# Antibody Fv variants against *Pyrococcus furiosus* UPF0147 protein PF0239

Target sequence: MIVEVVVMTNIEERINQIIQVLREQVVQDTAVPRNIRRAAEQAIEALQNKEKEPAVRAADAIAILEEISEDPNMPLHTRTIIWEVLGALEQIK

Starting Fv, numbered sequentially along each chain: VH: EVQLVQSGAEVKKPGESLKISCKGSGYTFTEYIIGWVRQMPGKGLEWMGIIAPRNSRIRYSPSFQGQVTISADKSITTAYLQWSSLKASDTAMYYCAREDLLGDFDYWGQGTLVTVSS VL: DIVMTQTPLSSPVTLGQPASISCRSSQSLLASMGYNELSWLQQRPGQPPRLLIYDGTNRASGVPDRFSGSGAGTDFTLKISRVEAEDVGVYYCMQLFSNPDTFGGGTKVEIK

In silico complex, binder last:
């Protein structure tokens, strides 16, 4: 019981770190095209859906971010951020 | 309710400076991008640029880069548009607008009429 | 910059009759997620612009169902099925696909 709470807290901290990266580096970057900023916001909303288990939230966010991962209008530094976020999300089981 | 309230009309002479304001209320100011739009008398709409108040990142239209300064003070939930030296061609209505989470301007200020004449 | 061309420039209509406004972009507005980055704005006399349609076809909150948007890619249409007195004003299309955002030249709808 206490161990389960600690484990969920650590996973939630990882999810919150991913949310912070998306918010600070994508959503709030006026150099990023609107459709990419919109996708990042939708991924954040998926990650914040506490009615679902963390692995399901991560899978939903991955699906959203993969839709824009090949967009030719994405700045190079943003593409790197999205790939790193996708990698981090895949570690959430 | 969401509101954007702009400063009052201005009558100025060429060469004078001006800073007009747009105060947001009824929402978390730092979560939404603010844009500025110009409408010259009898003309259409022109996108001037946007600012993210959370981090003060700004994007200008190339037509307005170096011509105006966009800024925000998040402590008083206010965005600004300013000129260091007005020209007669700056005579126009200026609107601020909030960008919603889908990227559209969903709430607009009432506009600030700026008149620059000798 | 993406050029937005609106037609007609003026649309005098009889009260209760339909109006149709065309907007053409110089390049496709279809984003990678499958959304057309095209909005329609209404500006009534003496008022700021108001969002009517987003993503090419979706009505914004509080917009009557007599307003409809259609089209994709480079060709978009705003229709008013039955024009009412309160619909008088100038209508603008706006592309949100790339910076700088650009607007059509506007279409004035008026009662004849």
């Amino acid at each position: 019981m206490i161990v389960e709470v600690v484990v969920m807290t650590n996973i939630e901290e990882r999810i919150n770190q991913i949310i912070q990266v998306l918010r600070e580096q994508v959503v709030q970057d006026t150099a990023v095209p609107r459709n990419i900023r919109r996708a990042a916001e939708q991924a954040i909303e998926a990650l914040q859906n506490k009615e679902k288990e963390p692995a399901v939230r991560a899978a939903d966010a991955i699906a959203i971010l993969e839709e824009i991962s090949e967009d030719p209008n994405m700045p190079l530094h943003t593409r790197t951020i999205i790939w790193e976020v996708l990698g981090a999300l895949e570690q959430i089981k | 309710e969401v509101q954007l309230v702009q400063s009052g009309a201005e009558v100025k002479k060429p060469g004078e400076s001006l800073k007009i304001s747009c105060k947001g209320s009824g929402y978390t100011f730092t979560e939404y991008i603010i844009g500025w739009v110009r409408q010259m008398p009898g003309k259409g709409l022109e996108w001037m640029g946007i600012i993210a108040p959370r981090n003060s990142r700004i994007r200008y239209s190339p037509s307005f880069q170096g011509q105006v300064t966009i800024s925000a003070d998040k402590s008083i939930t206010t965005a600004y548009l300013q000129w260091s030296s007005l020209k007669a061609s700056d005579t126009a209505m200026y609107y601020c607008a909030r960008e919603d989470l889908l990227g559209d301007f969903d709430y607009w200020g009432q506009g600030t009429l700026v008149t620059v004449s000798s | 910059d993406i050029v937005m061309t609106q037609t007609p420039l003026s649309s005098p209509v009889t009260l209760g009759q339909p109006a149709s406004i065309s907007c053409r972009s110089s390049q496709s507005l279809l984003a990678s997620m499958g959304y057309n980055e095209l909005s329609w704005l209404q500006q009534r006399p003496g008022q700021p612009p108001r969002l009517l349609i987003y993503d090419g076809t979706n009505r914004a909150s509080g917009v009557p169902d007599r307003f409809s948007g259609s089209g994709a890619g480079t060709d978009f249409t705003l229709k008013i099925s039955r024009v009412e007195a309160e619909d008088v004003g100038v209508y603008y299309c706006m592309q949100l696909f790339s910076n700088p955002d650009t607007f059509g030249g506007g279409t004035k709808v008026e009662i004849k």

All structures and outcomes here are computed predictions, not laboratory results.

## VH Arg54His and VH Ile58Ser

Following these substitutions, the Fv is predicted to bind far less tightly than the starting design. Originally, VH Arg54 in CDR-H2 lies against target Arg23 and Gln28 and forms a salt bridge with Glu24, while VH Ile58 grazes target Thr30. The variant cannot be placed reliably, so neither change can be singled out. The starting design remains the reference, the best design so far.

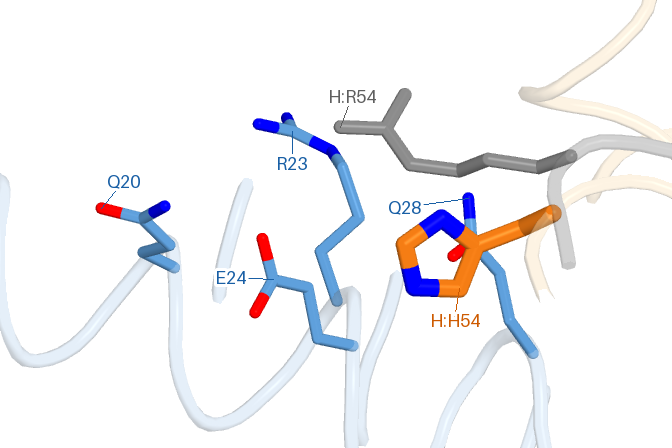
VH Arg54His near target Arg23, Glu24 and Gln28, with the old side chain gray, the new one orange and target residues blue. Each close-up shows one of several predicted models, with close polar atoms joined by dashes; some don't hold up in repeat predictions, and the text doesn't count them.

## VL Tyr35His and VL Asp55Gln

Once this pair is in the sequence, expected affinity is far lower. In the reference, both positions hold target Arg38: VL Tyr35 by packing and VL Asp55 through a salt bridge. No dependable complex emerges, plausibly because a smaller ring and a neutral amide suit arginine less well. Both substitutions are dropped.

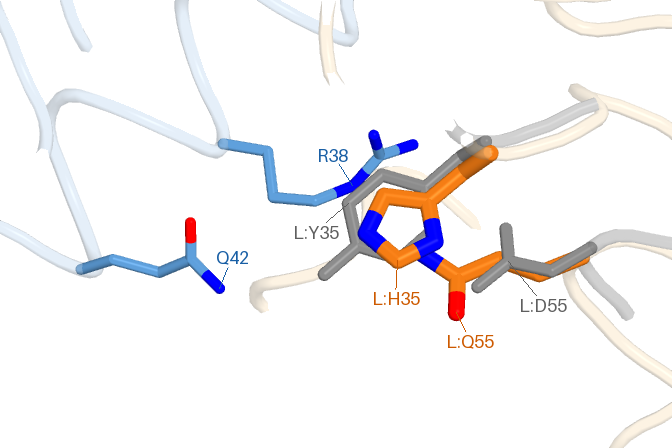
VL Tyr35His and Asp55Gln with target Arg38 and Gln42.

## VL Met33Asn and VL Asn99Leu

Predicted affinity improves, and this variant becomes the reference. VL Met33 in CDR-L1 rests on target Ala39 and Ile68; asparagine keeps Ile68, reaches Glu67 and hydrogen-bonds to the Asn35 backbone. VL Tyr35 also gains a hydrogen bond to target Gln42. VL position 99 only brushes the target either way, so the new polar bonds are the likelier cause, though neither substitution is tested alone.

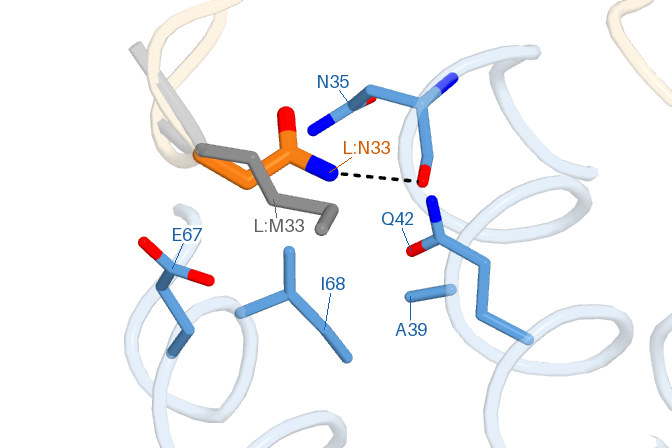
VL Met33Asn among target Asn35, Ala39, Glu67 and Ile68.

## VL Tyr35Gln

Modeling suggests that VL Tyr35Gln greatly loosens binding, so the tyrosine stays. It lies against target Arg38 and hydrogen-bonds to Gln42, whereas the variant has no convincing placement. Glutamine can also form hydrogen bonds, which suggests that the ring's breadth and reach matter here.

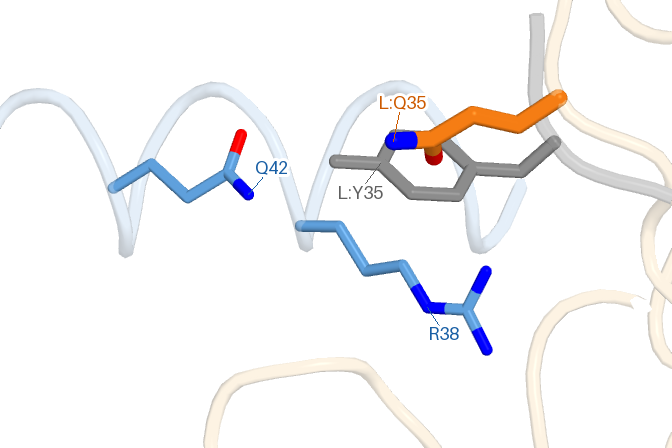
VL Tyr35Gln beside target Arg38 and Gln42.

## VH Glu31Asp and VL Leu99Gly

Computed engagement of the target is essentially unchanged, and the reference stands. VH position 31 bonds to target Gln28 through its own backbone, which either acid can supply. VL Gly99 gives up only glancing contact with target Thr30 and Arg34.

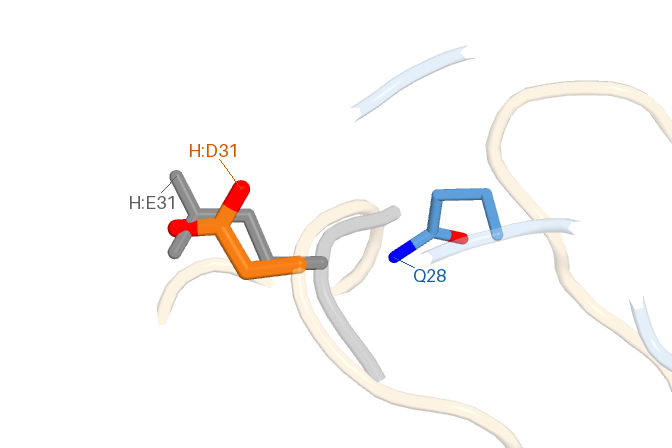
VH Glu31Asp beside target Gln28.

## VL Asn33Tyr

Following VL Asn33Tyr, the Fv is expected to bind much less tightly. Asparagine fits between the target's Asn35 backbone, Glu67 and Ile68, while the tyrosine variant finds no reliable binding mode. A bulky, rigid ring may not fit a site that accepts asparagine or flexible methionine. Asparagine is retained.

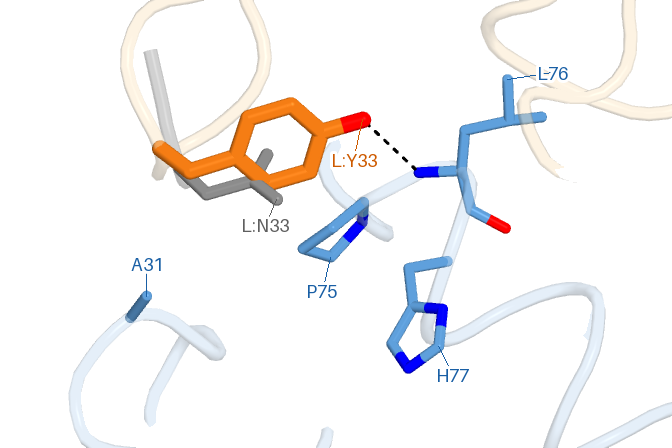
VL Asn33Tyr, with the reference laid onto the variant's pose, near target Ala31, Pro75, Leu76 and His77.

## VH Ile33Met

With VH Ile33Met in the sequence, predicted affinity is higher, and the substitution is kept. Isoleucine at this CDR-H1 position only skims target Val27, Thr30 and Arg37 in the reference. Methionine settles against Gln28, Thr30 and Arg37, probably because its longer, unbranched chain spans the gap.

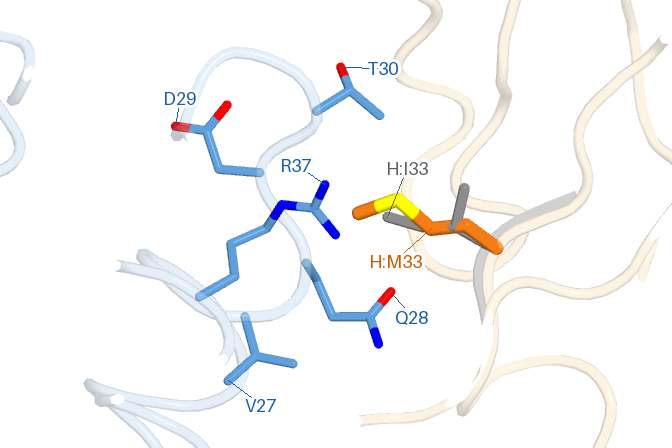
VH Ile33Met among target Val27, Gln28, Thr30 and Arg37.

## VH Met33Leu

Computed affinity declines from the reference, so methionine stays. Leucine reduces the packing on target Gln28, Thr30 and Arg37 to light touches. VH Asn55 also loses its bond to the target Gln28 backbone, and new contacts nearby apparently fail to compensate. Both branched residues trail methionine, suggesting that hydrophobicity needs to come with reach.

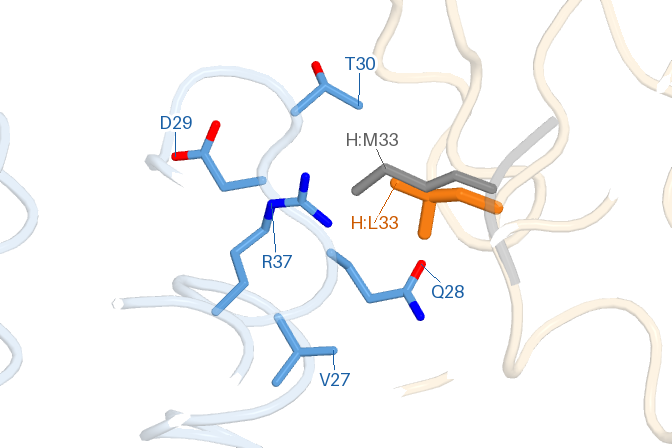
VH Met33Leu among target Val27, Gln28, Thr30 and Arg37.

## VH Ala52Leu and VH Gly103Tyr

The modeled complex suggests that this pair greatly loosens binding, and it is discarded. VH Leu52 gains packing on target Gln28, but VH Met33 loses its own there. In CDR-H3, the backbone hydrogen bond from VH Gly103 to target Arg34 disappears, and tyrosine hardly reaches that arginine. Added bulk at either site may disturb the fit.

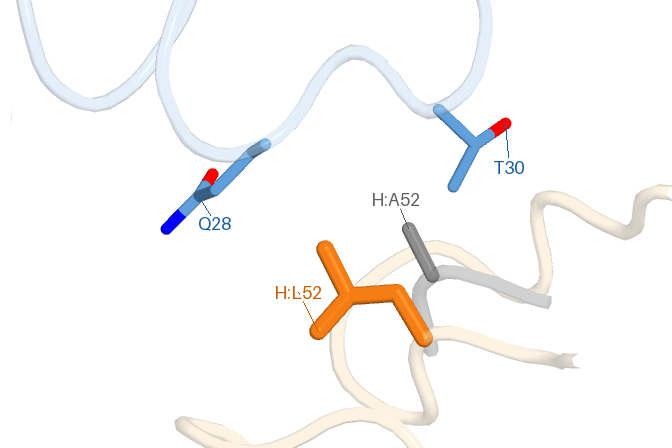
VH Ala52Leu with target Gln28 and Thr30.

## VH Arg57Lys and VH Asp104Asn

Predicted engagement strengthens, and both substitutions carry forward. VH Arg57 has only marginal contacts in the reference, whereas lysine lies against target Asp29 and keeps the complementary charge. VH position 104 makes no lasting contact in either form. The lysine offers the visible explanation, but an indirect effect of the asparagine remains possible.

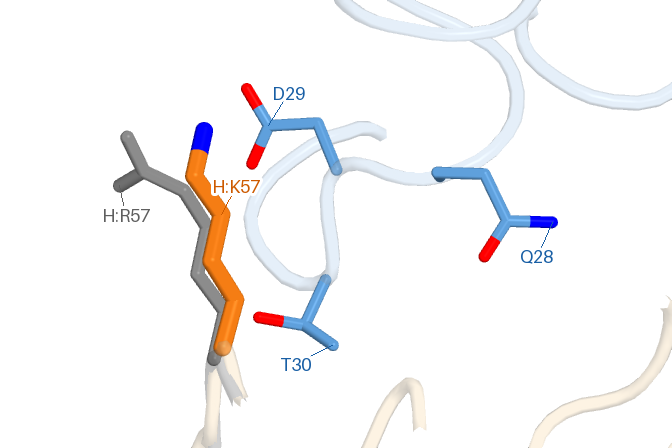
VH Arg57Lys near target Gln28, Asp29 and Thr30.

## VH Glu31Asp, VH Arg54Leu and VH Phe105Tyr

Following these substitutions, the Fv is predicted to bind slightly more tightly and becomes the reference. VH Tyr105 hydrogen-bonds to target Arg34, which phenylalanine only grazes, and the VH Asp31 backbone bonds to target Gln28. VH Leu54 still packs on Gln28, shedding both the salt bridge to target Glu24 and a likely repulsion from Arg23. That trade may help explain the small net gain.

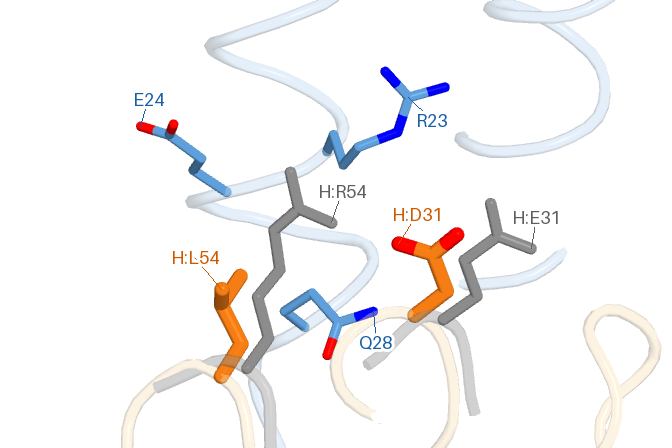
VH Arg54Leu and Glu31Asp with target Arg23, Glu24 and Gln28.

## VL Glu37Leu, VL Gly56Ala and VL Leu99Gly

Once these are in place, expected affinity is about the same, and none is kept. VL Leu37 still rests on target Asn35 but lacks glutamate's hydrogen bond to its backbone. The other two positions have little or no target contact. Elsewhere, a bond gained to target Arg38 may offset one lost to Arg34.

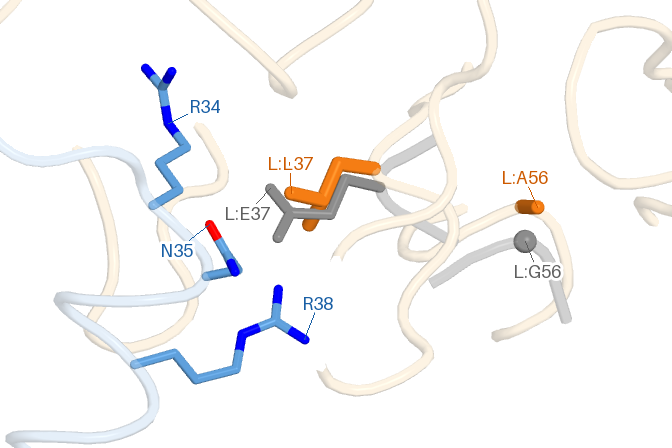
VL Glu37Leu and Gly56Ala near target Arg34, Asn35 and Arg38.

## VL Pro100Thr

Predicted affinity improves slightly over the reference, and the substitution is adopted. Neither residue makes steady contact with the target, but neighboring VL Leu99 now lies against target Ala31, Val32 and Pro33. Removing proline's backbone constraint may let CDR-L3 settle closer.

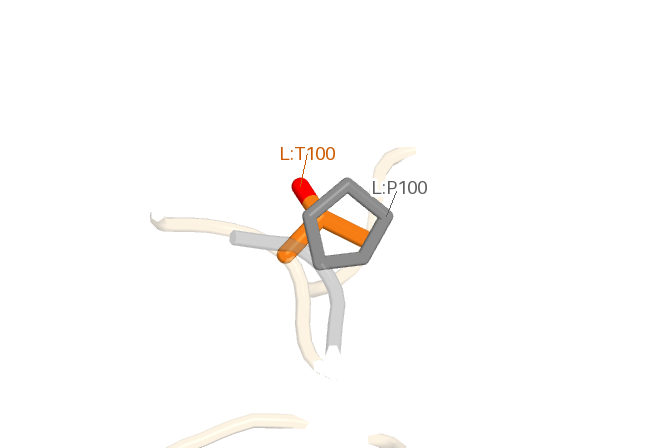
VL Pro100Thr, with no target residue near enough to draw.

## VH Leu101Arg and VH Asn104Glu

The modeled complex suggests that this pair leaves binding much as it is, so the reference stands. VH Arg101 packs against target Glu41 as leucine does, forming no salt bridge despite the opposite charges. VH Glu104 loses only a faint contact with target Arg38.

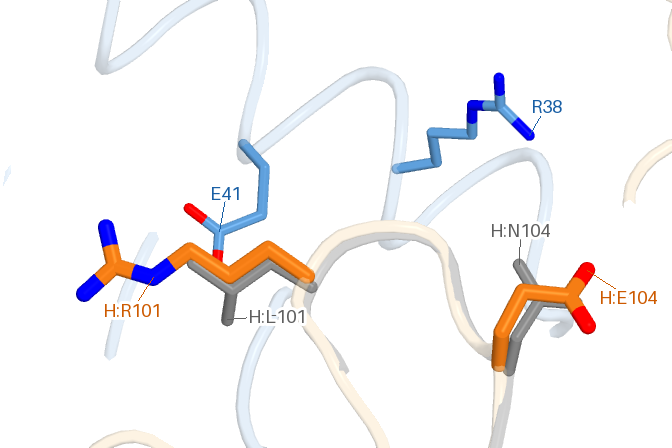
VH Leu101Arg and Asn104Glu with target Arg38 and Glu41.

## The resulting design and what the target favors

The best design is the VL Pro100Thr variant, predicted to bind far better than the start. It also carries VL Met33Asn and Asn99Leu, and VH Glu31Asp, Ile33Met, Arg54Leu, Arg57Lys, Asp104Asn and Phe105Tyr.

Final sequence: VH: EVQLVQSGAEVKKPGESLKISCKGSGYTFTDYMIGWVRQMPGKGLEWMGIIAPLNSKIRYSPSFQGQVTISADKSITTAYLQWSSLKASDTAMYYCAREDLLGNYDYWGQGTLVTVSS VL: DIVMTQTPLSSPVTLGQPASISCRSSQSLLASNGYNELSWLQQRPGQPPRLLIYDGTNRASGVPDRFSGSGAGTDFTLKISRVEAEDVGVYYCMQLFSLTDTFGGGTKVEIK

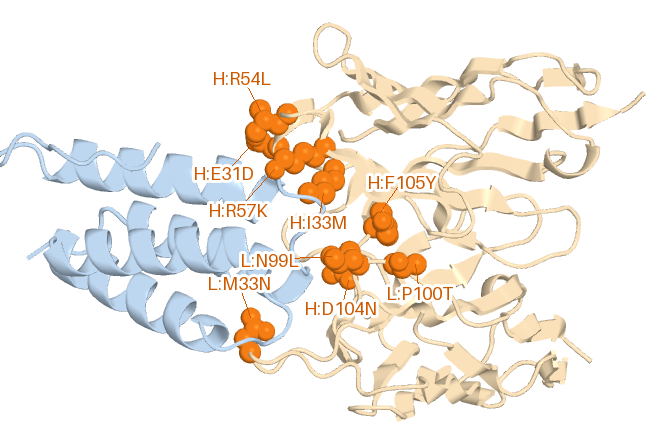
The final complex, with the target pale blue, the Fv pale orange and side chains that differ from the start as orange spheres.

The predictions favor acids and tyrosines around the target's helical arginines. VH Glu99 pairs with Arg34 and Arg37, VL Asp101 and VH Tyr105 also hold Arg34, and VL Asp55 and Tyr35 hold Arg38. Target Asn35 suits small hydrogen-bonding partners, VL Ser32 and Asn33.

Along the target's Gln28 to Pro33 stretch, the models prefer a long, flexible hydrophobic residue at VH 33, a positive charge at VH 57 facing Asp29, and nonpolar packing from VL Leu99, aided by VL Thr100. The salt bridge to target Glu24 appears dispensable.

They disfavor replacing VL Tyr35, a large ring at VL 33 and branched residues at VH 33. Paired substitutions also warn, less specifically, against neutralizing VL Asp55, enlarging VH Ala52 and Gly103, and combining VH Arg54His with Ile58Ser.